# Designing a Nanobody for a Mixed Greasy and Charged Face of an Acetyltransferase

This site poses a chemical problem of mixed character. The strand residues I27, I35 and V70 offer greasy surface, but D31, K33, D77 and E91 put charges close by. A binder has to cover the first without mishandling the second.

The target is a bacterial acetyltransferase, a member of a family of enzymes that transfer acetyl groups, and the sequence may be one domain of it.

Target sequence: MNEIKKDKDKFYIGENSANPIAEITFISTDDNKLIVNHTYVSDSLRGQGIAMKLVEKVIEYARAENKKIVPACSYVDKVMTNKDEYKDILE

The binder is a nanobody, numbered sequentially along its chain.

Starting binder: QVQLVESGGGLVQAGGSLRLSCAASGFTSSIRNAFWYRQAPGKEREWVAAILKSSNTKEYADSVKGRFTISRDNAKNTVYLQMNSLKPEDTAVYYCYVTASGRYWGQGTQVTVSA

A model of the two together, with the target as the first chain:
Amino acid sequence: MNEIKKDKDKFYIGENSANPIAEITFISTDDNKLIVNHTYVSDSLRGQGIAMKLVEKVIEYARAENKKIVPACSYVDKVMTNKDEYKDILE
Amino acid sequence: QVQLVESGGGLVQAGGSLRLSCAASGFTSSIRNAFWYRQAPGKEREWVAAILKSSNTKEYADSVKGRFTISRDNAKNTVYLQMNSLKPEDTAVYYCYVTASGRYWGQGTQVTVSA
């Protein structure tokens, strides 16, 4: 349905990275961590589980790159923290 | 429970410096990760800096690299943001955000940088 695209510091849905209708943004550190600092989904995408799909993209990316995720926004922290399935990639 | 109080904000001319403090008090939970955010009028709150568990990793938004330094004093349970070479674009309410046994936001401190 909605194609999730990647730019340097985000995964997003929309025609371009600058004006997404959904996004998850992160900062890569020198010590192989991803600080996930923002999650946004427009009302037009409501009810489709888009925020979770964006988190899953970051998880896939972190595993492929041997990086750890630092949850620095409320949504990602709520989804990932204290869950066994994410223990391997949480900082 | 943890209470966070930011201080050190104020009015400063461009090129000046300020040091923000975020003092944690409450129960004996340790701060794990600490972050500074800022929110300018009419804009979304944006991430500024991070200091991660045990204070060995510090990261900054591109717009502040080389000008701002995050640090912490574990004995005082306090997080700092040293802001140098301030620009009018740095004008915002600055918030600290910490993770410990839970997640906590401070109330914010105003920083105003005049031309």
């Amino acid at each position: 349905m909605n194609e999730i695209k990647k730019d340097k510091d985000k995964f997003y849905i929309g025609e371009n990275s600058a004006n997404p209708i959904a996004e998850i943004t992160f900062i890569s550190t020198d010590d192989n961590k991803l600080i996930v600092n923002h999650t946004y989904v427009s009302d037009s995408l409501r009810g489709q589980g888009i925020a979770m799909k964006l988190v899953e993209k970051v998880i896939e990316y972190a595993r492929a790159e041997n990086k750890k995720i630092v949850p620095a926004c409320s949504y990602v922290d709520k989804v990932m923290t204290n869950k066994d399935e994410y223990k391997d990639i949480l900082e | 429970q943890v209470q966070l109080v930011e201080s050190g904000g104020g009015l400063v001319q461009a090129g000046g410096s300020l040091r923000l403090s975020c003092a944690a008090s409450g129960f004996t939970s340790s701060i794990r990760n600490a972050f500074w955010y800022r929110q300018a009028p009419g804009k979304e709150r944006e991430w500024v800096a991070a200091i991660l568990k045990s204070s060995n990793t510090k990261e900054y938004a591109d717009s502040v690299k080389g000008r701002f330094t995050i640090s912490r004093d574990n004995a005082k349970n306090t997080v700092y943001l040293q802001m140098n070479s301030l620009k009018p674009e740095d004008t915002a309410v600055y918030y600290c955000y910490v993770t410990a046994s839970g997640r906590y936001w401070g109330q914010g401190t105003q920083v105003t940088v005049s031309a």

All structures and binding effects below come from computation; nothing here has been measured in a laboratory.

In the starting model, binder F35 rests on target V70 and A72, W47 on I27 and N37, and L52 on I35 and V70. Around this core, Y37 hydrogen-bonds to the backbone of A72, T57 hydrogen-bonds to D31, E59 lies against T29 and I35, and Y97 covers A72. R103 pairs with D77. Each step tests one or two changes on the incumbent, the best design so far.

## CDR3 arginine, CDR2 loop and CDR1 aromatic

What happens if the charged arm at 103 becomes an aromatic ring? The change is R103Y, in CDR3. R103 packs against target D77 and forms a salt bridge with it.

Prediction: R103Y is expected to hurt badly, so the starting design remains the incumbent. The model finds no reliable placement for Y103. A likely reason is that a bulky ring is a poor substitute for a long, flexible, polar side chain here.

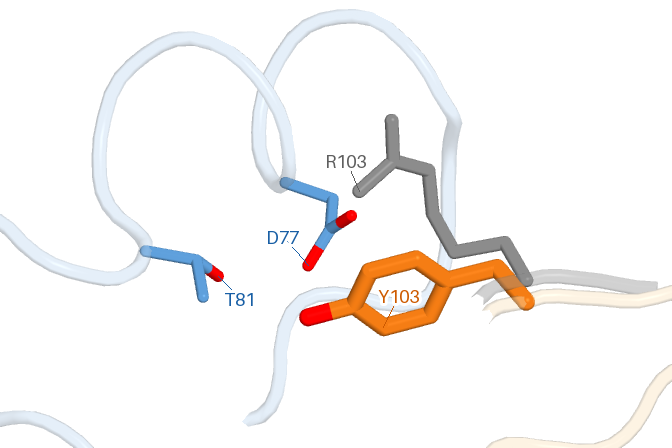
Close-up of R103Y laid onto the earlier pose, with the old side chain gray, the new one orange, and target residues D77 and T81 blue. Only one of the repeated predictions is pictured each time, with dashes for its possible hydrogen bonds; the discussion ignores those that don't recur across predictions.

Does a greasy side chain suit CDR2 position 53? The change is K53L. K53 has no lasting contact with the target.

Prediction: K53L is predicted to bind better, and it becomes the incumbent. L53 has no lasting contact either, so the contacts do not explain the gain.

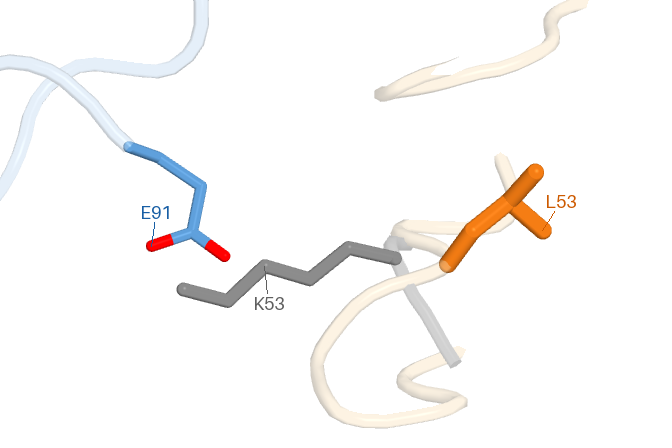
Close-up of K53L, with target residue E91 drawn.

Can the CDR1 aromatic at 35 carry a hydroxyl? The change is F35Y. F35 sits against V70 and A72.

Prediction: F35Y is expected to hurt badly, and the incumbent stays. The binder adopts a different pose, in which Y35 packs against D31 and hydrogen-bonds to it. The added polar group probably suits the greasy V70 and A72 surface less well than plain phenylalanine.

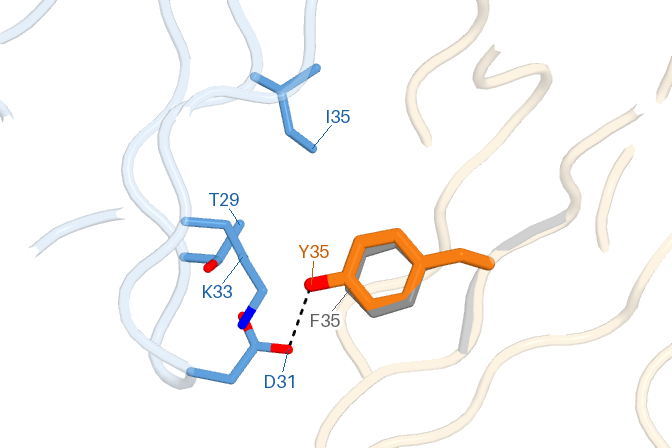
Close-up of F35Y with the old binder laid onto the new pose, showing target residues T29, D31, K33 and I35.

Does position 103 need its charge, or is a long polar side chain enough? The change is R103Q. In the incumbent, R103 packs against S74, D77 and K78 and keeps its salt bridge with D77.

Prediction: R103Q is predicted to bind about as well as the incumbent, which is kept. Q103 still packs against D77 but loses the salt bridge. This suggests that the charge is not decisive in this pose, provided the replacement is still polar and fairly long.

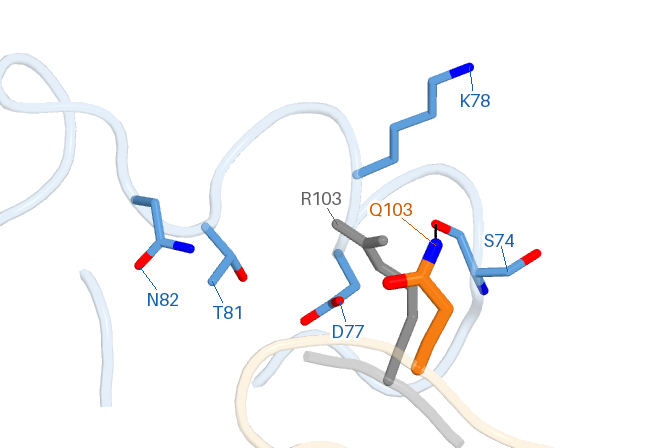
Close-up of R103Q, with target residues S74, D77, K78, T81 and N82 drawn.

## CDR2 and its neighbors in CDR1 and CDR3

What do a smaller CDR1 residue and a reversed CDR2 charge do together? The changes are N33S and E59K. N33 only grazes V70 and E91, while E59 packs against T29 and I35.

Prediction: the pair is expected to hurt badly, and the incumbent stays. K59 lies on I27 and I35, and S33 just reaches E91. The pose shifts, costing L52 its contact with V70, S54 its hydrogen bond to E91 and T57 its hydrogen bond to D31. R103 gains a hydrogen bond to the backbone of E91. The two changes cannot be judged separately.

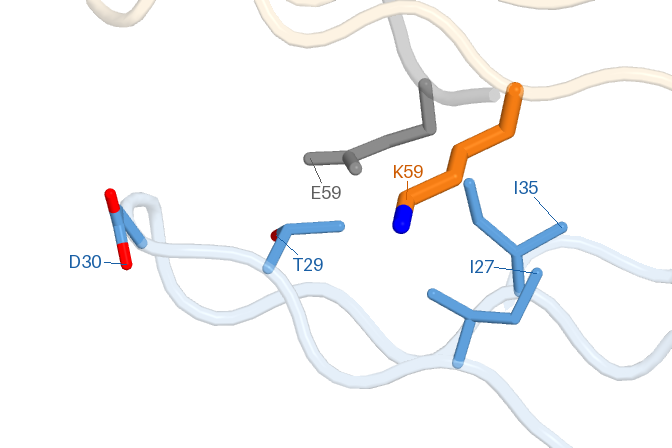
Close-up of E59K, with target residues I27, T29, D30 and I35 drawn.

Can two hydroxyls be removed at once? The changes are S55A in CDR2 and Y97F in CDR3. S55 lightly touches D31 and K33, and Y97 covers A72.

Prediction: this pair, too, is expected to hurt badly, leaving the incumbent in place. F97 has no lasting contact, and A55 only brushes I35. In the shifted pose F35 and Y37 both lose A72, and S54 loses E91, although W47 gains A72 and R103 reaches the backbone of E91. Losing polar groups near charged residues may contribute, but the step does not show which loss matters.

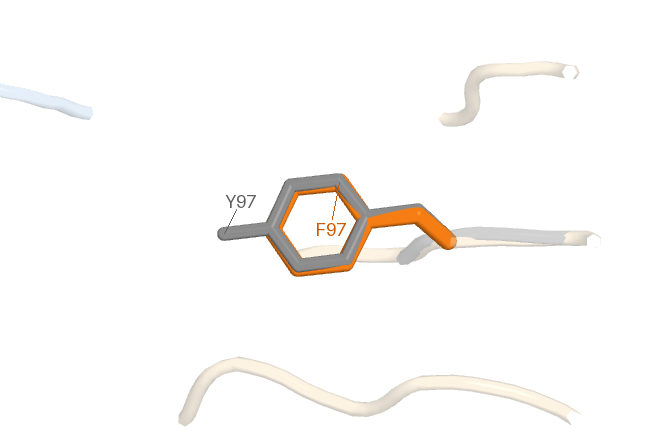
Close-up of Y97F with the old binder laid onto the new pose, where no target residue is close enough to be drawn.

How much does the CDR3 side chain at 97 matter by itself? The change is Y97A, which replaces the ring that covers A72.

Prediction: Y97A is predicted to bind worse, so the incumbent stays. A97 makes no lasting contact and the pose is different. The likely reason is size: alanine is too small to replace the tyrosine's surface.

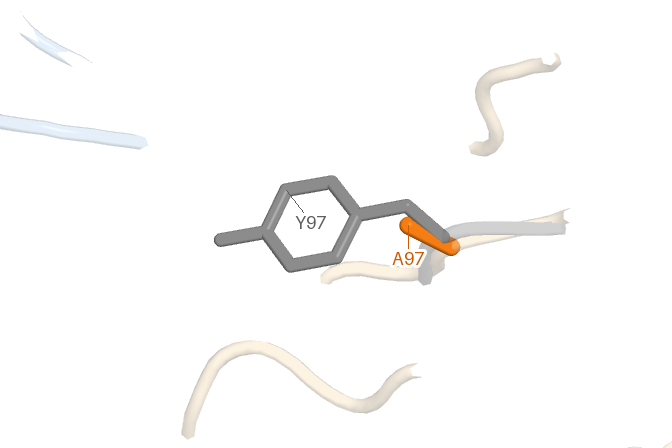
Close-up of Y97A with the old binder laid onto the new pose, where no target residue is close enough to be drawn.

Do two larger CDR2 side chains fit? The changes are A50V and S55Q. A50 barely reaches I35, and S55 lightly touches D31 and K33.

Prediction: together they are expected to help, and the pair is carried into the new incumbent. V50 now packs against I35, and Q55 against D31. The pose shifts: W47 trades I27 for A72, S54 trades E91 for K33, and the backbone of R45 hydrogen-bonds to S74, while Y37 loses its bond to A72. A larger greasy side chain facing I35 is a plausible benefit, but the shares of the two changes are still unresolved.

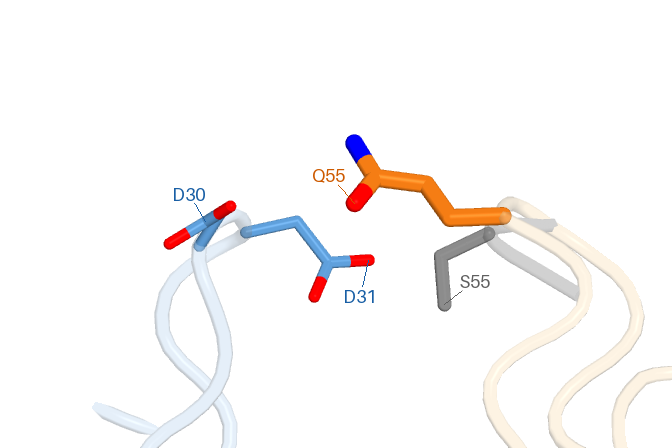
Close-up of S55Q with the old binder laid onto the new pose, showing target residues D30 and D31.

## CDR1 and CDR3 around E91

Will position 33 take a negative charge? The change is N33E. N33 lightly touches V70 and E91.

Prediction: N33E is expected to hurt badly, and the incumbent stays. No dependable placement emerges for E33. Repulsion between this acid and the target's acidic E91 is a reasonable inference.

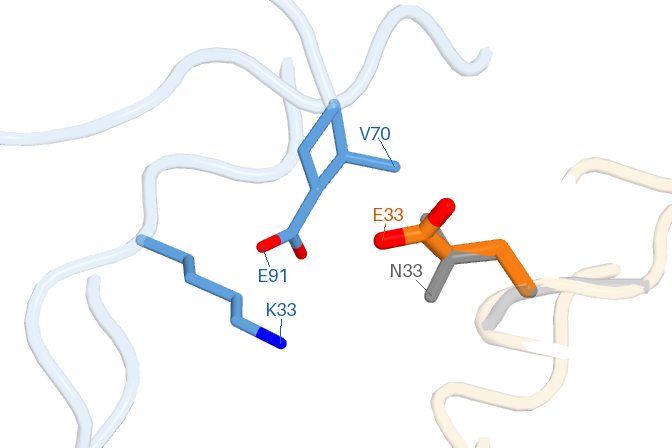
Close-up of N33E laid onto the earlier pose, with target residues K33, V70 and E91 drawn.

Does the shifted pose make room for tyrosine at 35? The change is F35Y again, now in the newer incumbent, where F35 still packs against V70 and A72.

Prediction: F35Y is predicted to bind worse, and the incumbent stays. Y35 hydrogen-bonds to the backbone of E91. R32 and N33 also gain contacts with E91, and Y37 gains D77, but R45 loses S74, W47 loses N37 and S54 loses K33. Again, the greasy surface probably favors a ring without a polar group.

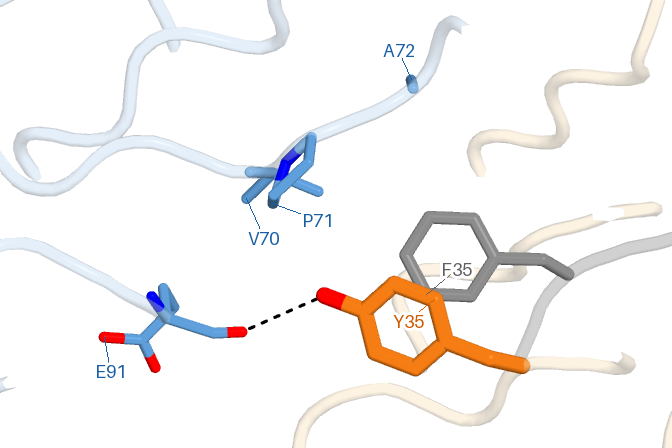
Close-up of F35Y, with target residues V70, P71, A72 and E91 drawn.

What if the charge at 103 is reversed? The change is R103E. In this incumbent, R103 packs against T81 and hydrogen-bonds to the backbone of E91.

Prediction: R103E is predicted to bind worse, so the incumbent stays. The pose is different, with E103 packing against H38 and hydrogen-bonding to it. A negative side chain is probably unwelcome near the acids D77 and E91.

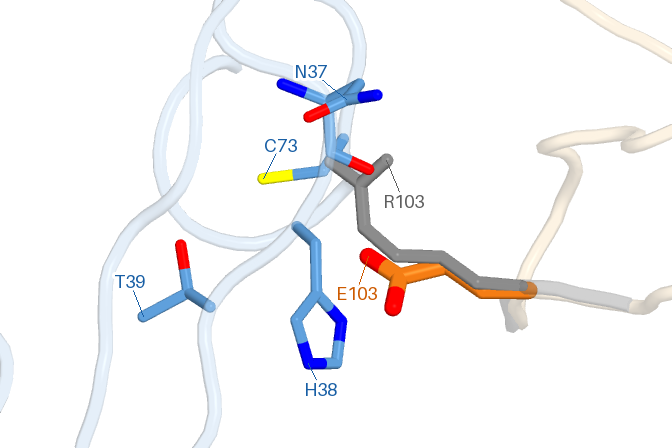
Close-up of R103E with the old binder laid onto the new pose, showing target residues N37, H38, T39 and C73.

Can asparagine serve at both 32 and 99? The changes are R32N in CDR1 and T99N in CDR3. R32 lightly touches E91, and T99 has no lasting contact.

Prediction: the pair is expected to hurt badly, and the incumbent stays. N32 has no lasting contact, N99 just grazes E91, and S54 loses its hydrogen bond to K33. Removing a positive charge near E91 may contribute, but neither change is tested alone.

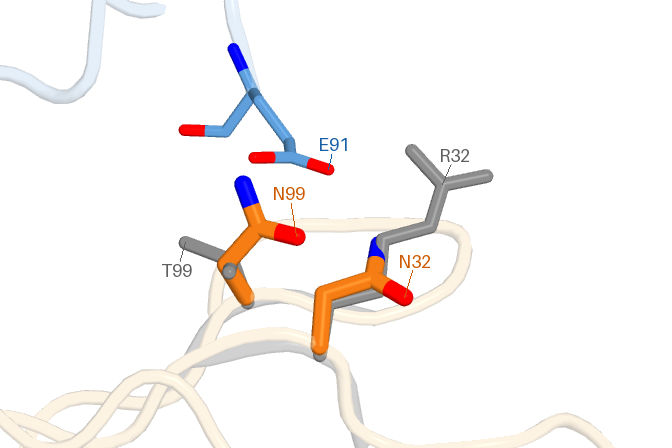
Close-up of T99N and R32N, with target residue E91 drawn.

## Polar edge of CDR2 and the CDR3 tyrosine

Would a long positive side chain at 54 exploit the nearby acids? The change is S54K. S54 hydrogen-bonds to D31 and K33.

Prediction: S54K is predicted to bind worse, and the incumbent stays. K54 does form a salt bridge with D30, and the shifted pose brings R32 and N33 to E91 and Y37 to D77. In exchange, F35 loses A72, R45 loses S74 and W47 loses N37. Placing a positive charge near K33 may be part of the cost.

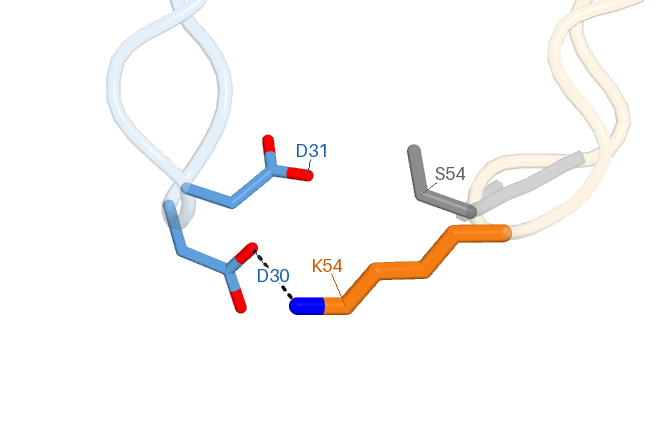
Close-up of S54K with the old binder laid onto the new pose, showing target residues D30 and D31.

Is a medium-sized greasy side chain enough at 97? The change is Y97I. Y97 now packs against D77 and hydrogen-bonds to it.

Prediction: Y97I is predicted to bind worse, so the incumbent stays. I97 has no lasting contact. R32 and N33 gain E91, and N33 also gains K33, but F35 loses A72, W47 loses N37 and S54 loses K33. Isoleucine cannot hydrogen-bond to D77 through its side chain, which is a likely part of the reason.

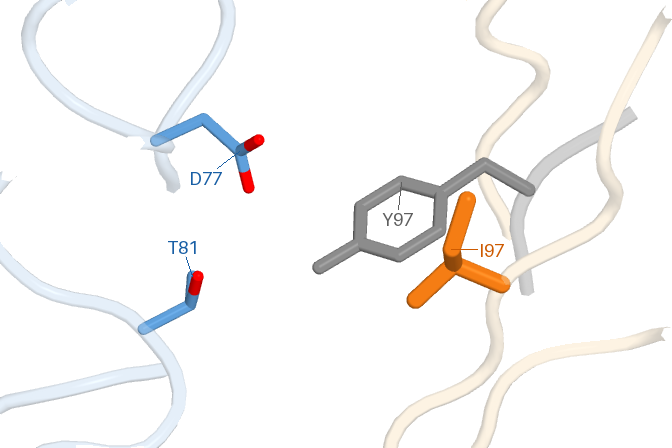
Close-up of Y97I, with target residues D77 and T81 drawn.

Can larger side chains at 33 and 54 work together? The changes are N33R and S54Y. N33 lightly touches V70 and E91, and S54 hydrogen-bonds to D31 and K33.

Prediction: the pair is expected to hurt badly, leaving the incumbent in place. Neither new side chain has a trustworthy placement. Both are much bulkier than the originals, so crowding is possible, but the fault cannot be assigned to either one.

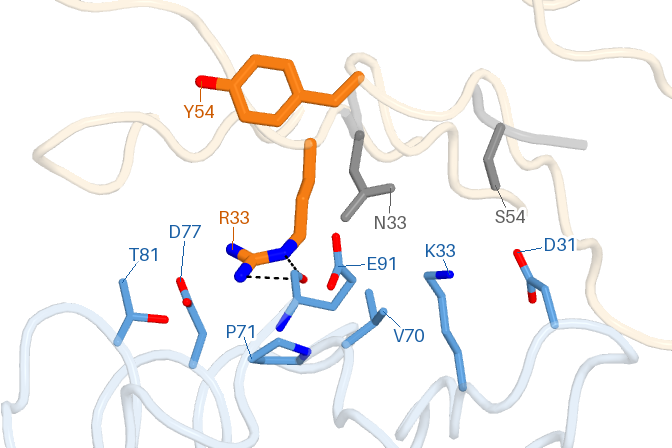
Close-up of N33R and S54Y, with target residues D31, K33, V70, P71, D77, T81 and E91 drawn.

Is a shorter polar side chain better at 55? The change is Q55S, which restores the starting residue while keeping V50. Q55 packs against D31.

Prediction: Q55S is expected to help, and it becomes the incumbent. S55 hydrogen-bonds to D31. A small polar side chain probably suits this acidic neighbor better than the longer glutamine.

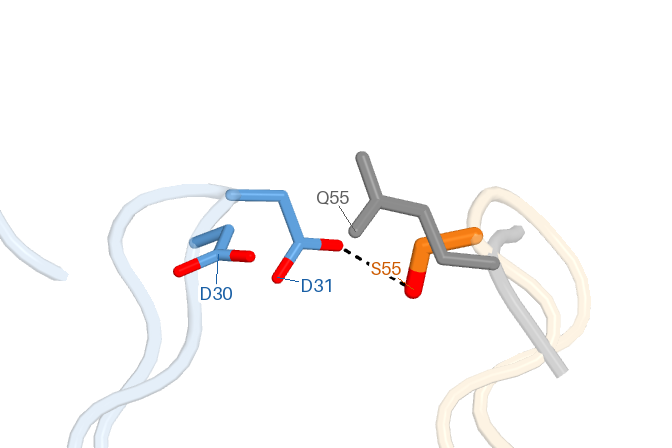
Close-up of Q55S, with target residues D30 and D31 drawn.

Can an aromatic ring replace the leucine at 52? The change is L52Y. L52 packs against I35 and V70.

Prediction: L52Y is expected to hurt badly, and the incumbent stays. Y52 has no convincing placement. Its larger, more polar side chain is probably a poor match for the greasy spot that leucine fills.

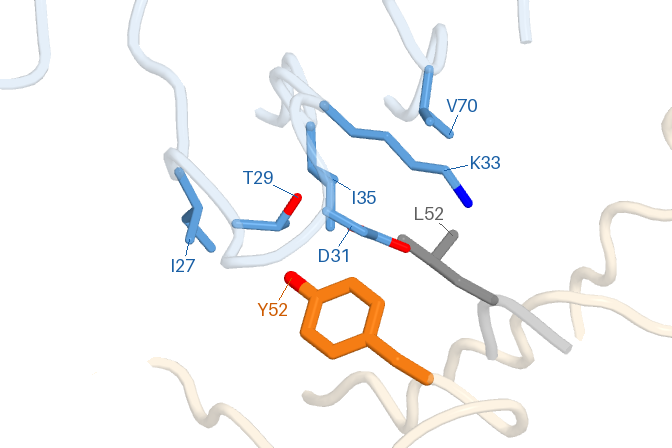
Close-up of L52Y, with target residues I27, T29, D31, K33, I35 and V70 drawn.

## The whole interface

The best design overall is the one that emerges from Q55S. It differs from the start by A50V and K53L, and is predicted to bind far better.

Final binder: QVQLVESGGGLVQAGGSLRLSCAASGFTSSIRNAFWYRQAPGKEREWVAVILLSSNTKEYADSVKGRFTISRDNAKNTVYLQMNSLKPEDTAVYYCYVTASGRYWGQGTQVTVSA

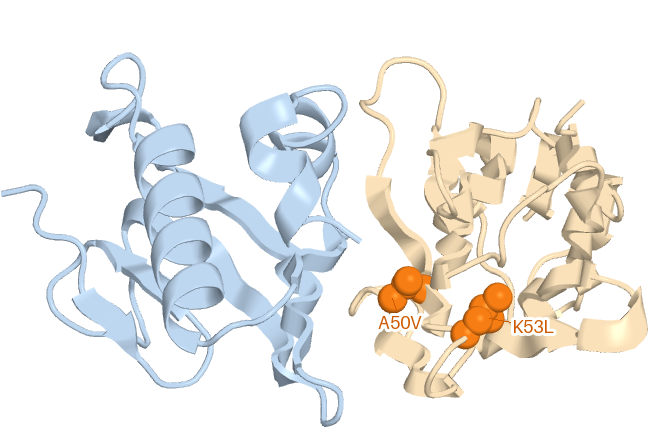
The whole final complex, with the target pale blue, the binder pale orange, and the side chains that differ from the start shown as orange spheres.

## What this target wants from a binder

The predictions favor a greasy core. F35 belongs on V70 and A72, L52 on I35 and V70, and W47 on N37 and A72. Tyrosine is disfavored at 35 in both backgrounds and at 52 in the one tested. Valine at 50 looks useful: once S55 is restored, it is the only difference from the earlier K53L design, which is predicted to bind worse. Leucine at 53 is also favored, for reasons the contacts leave open.

Around that core, the predictions favor small polar side chains at 54 and 55, facing D31 and K33. Lysine at 54 is disfavored even though it gains a salt bridge. At 97, tyrosine reaches D77, and alanine and isoleucine both fall short; phenylalanine was tried only alongside S55A. At 103, a long polar side chain seems best. Arginine and glutamine are predicted to be about equal in the earlier pose, while tyrosine and glutamate are worse.

Near E91, keep N33 and avoid glutamate there. Serine and arginine at 33 appear only in losing pairs, as do E59K, R32N and T99N, so caution about those changes is sensible but their individual effects remain unknown. The broader lesson is that a new contact is not automatically a gain: several changes here add a hydrogen bond or salt bridge, yet are predicted to weaken binding as other contacts are lost.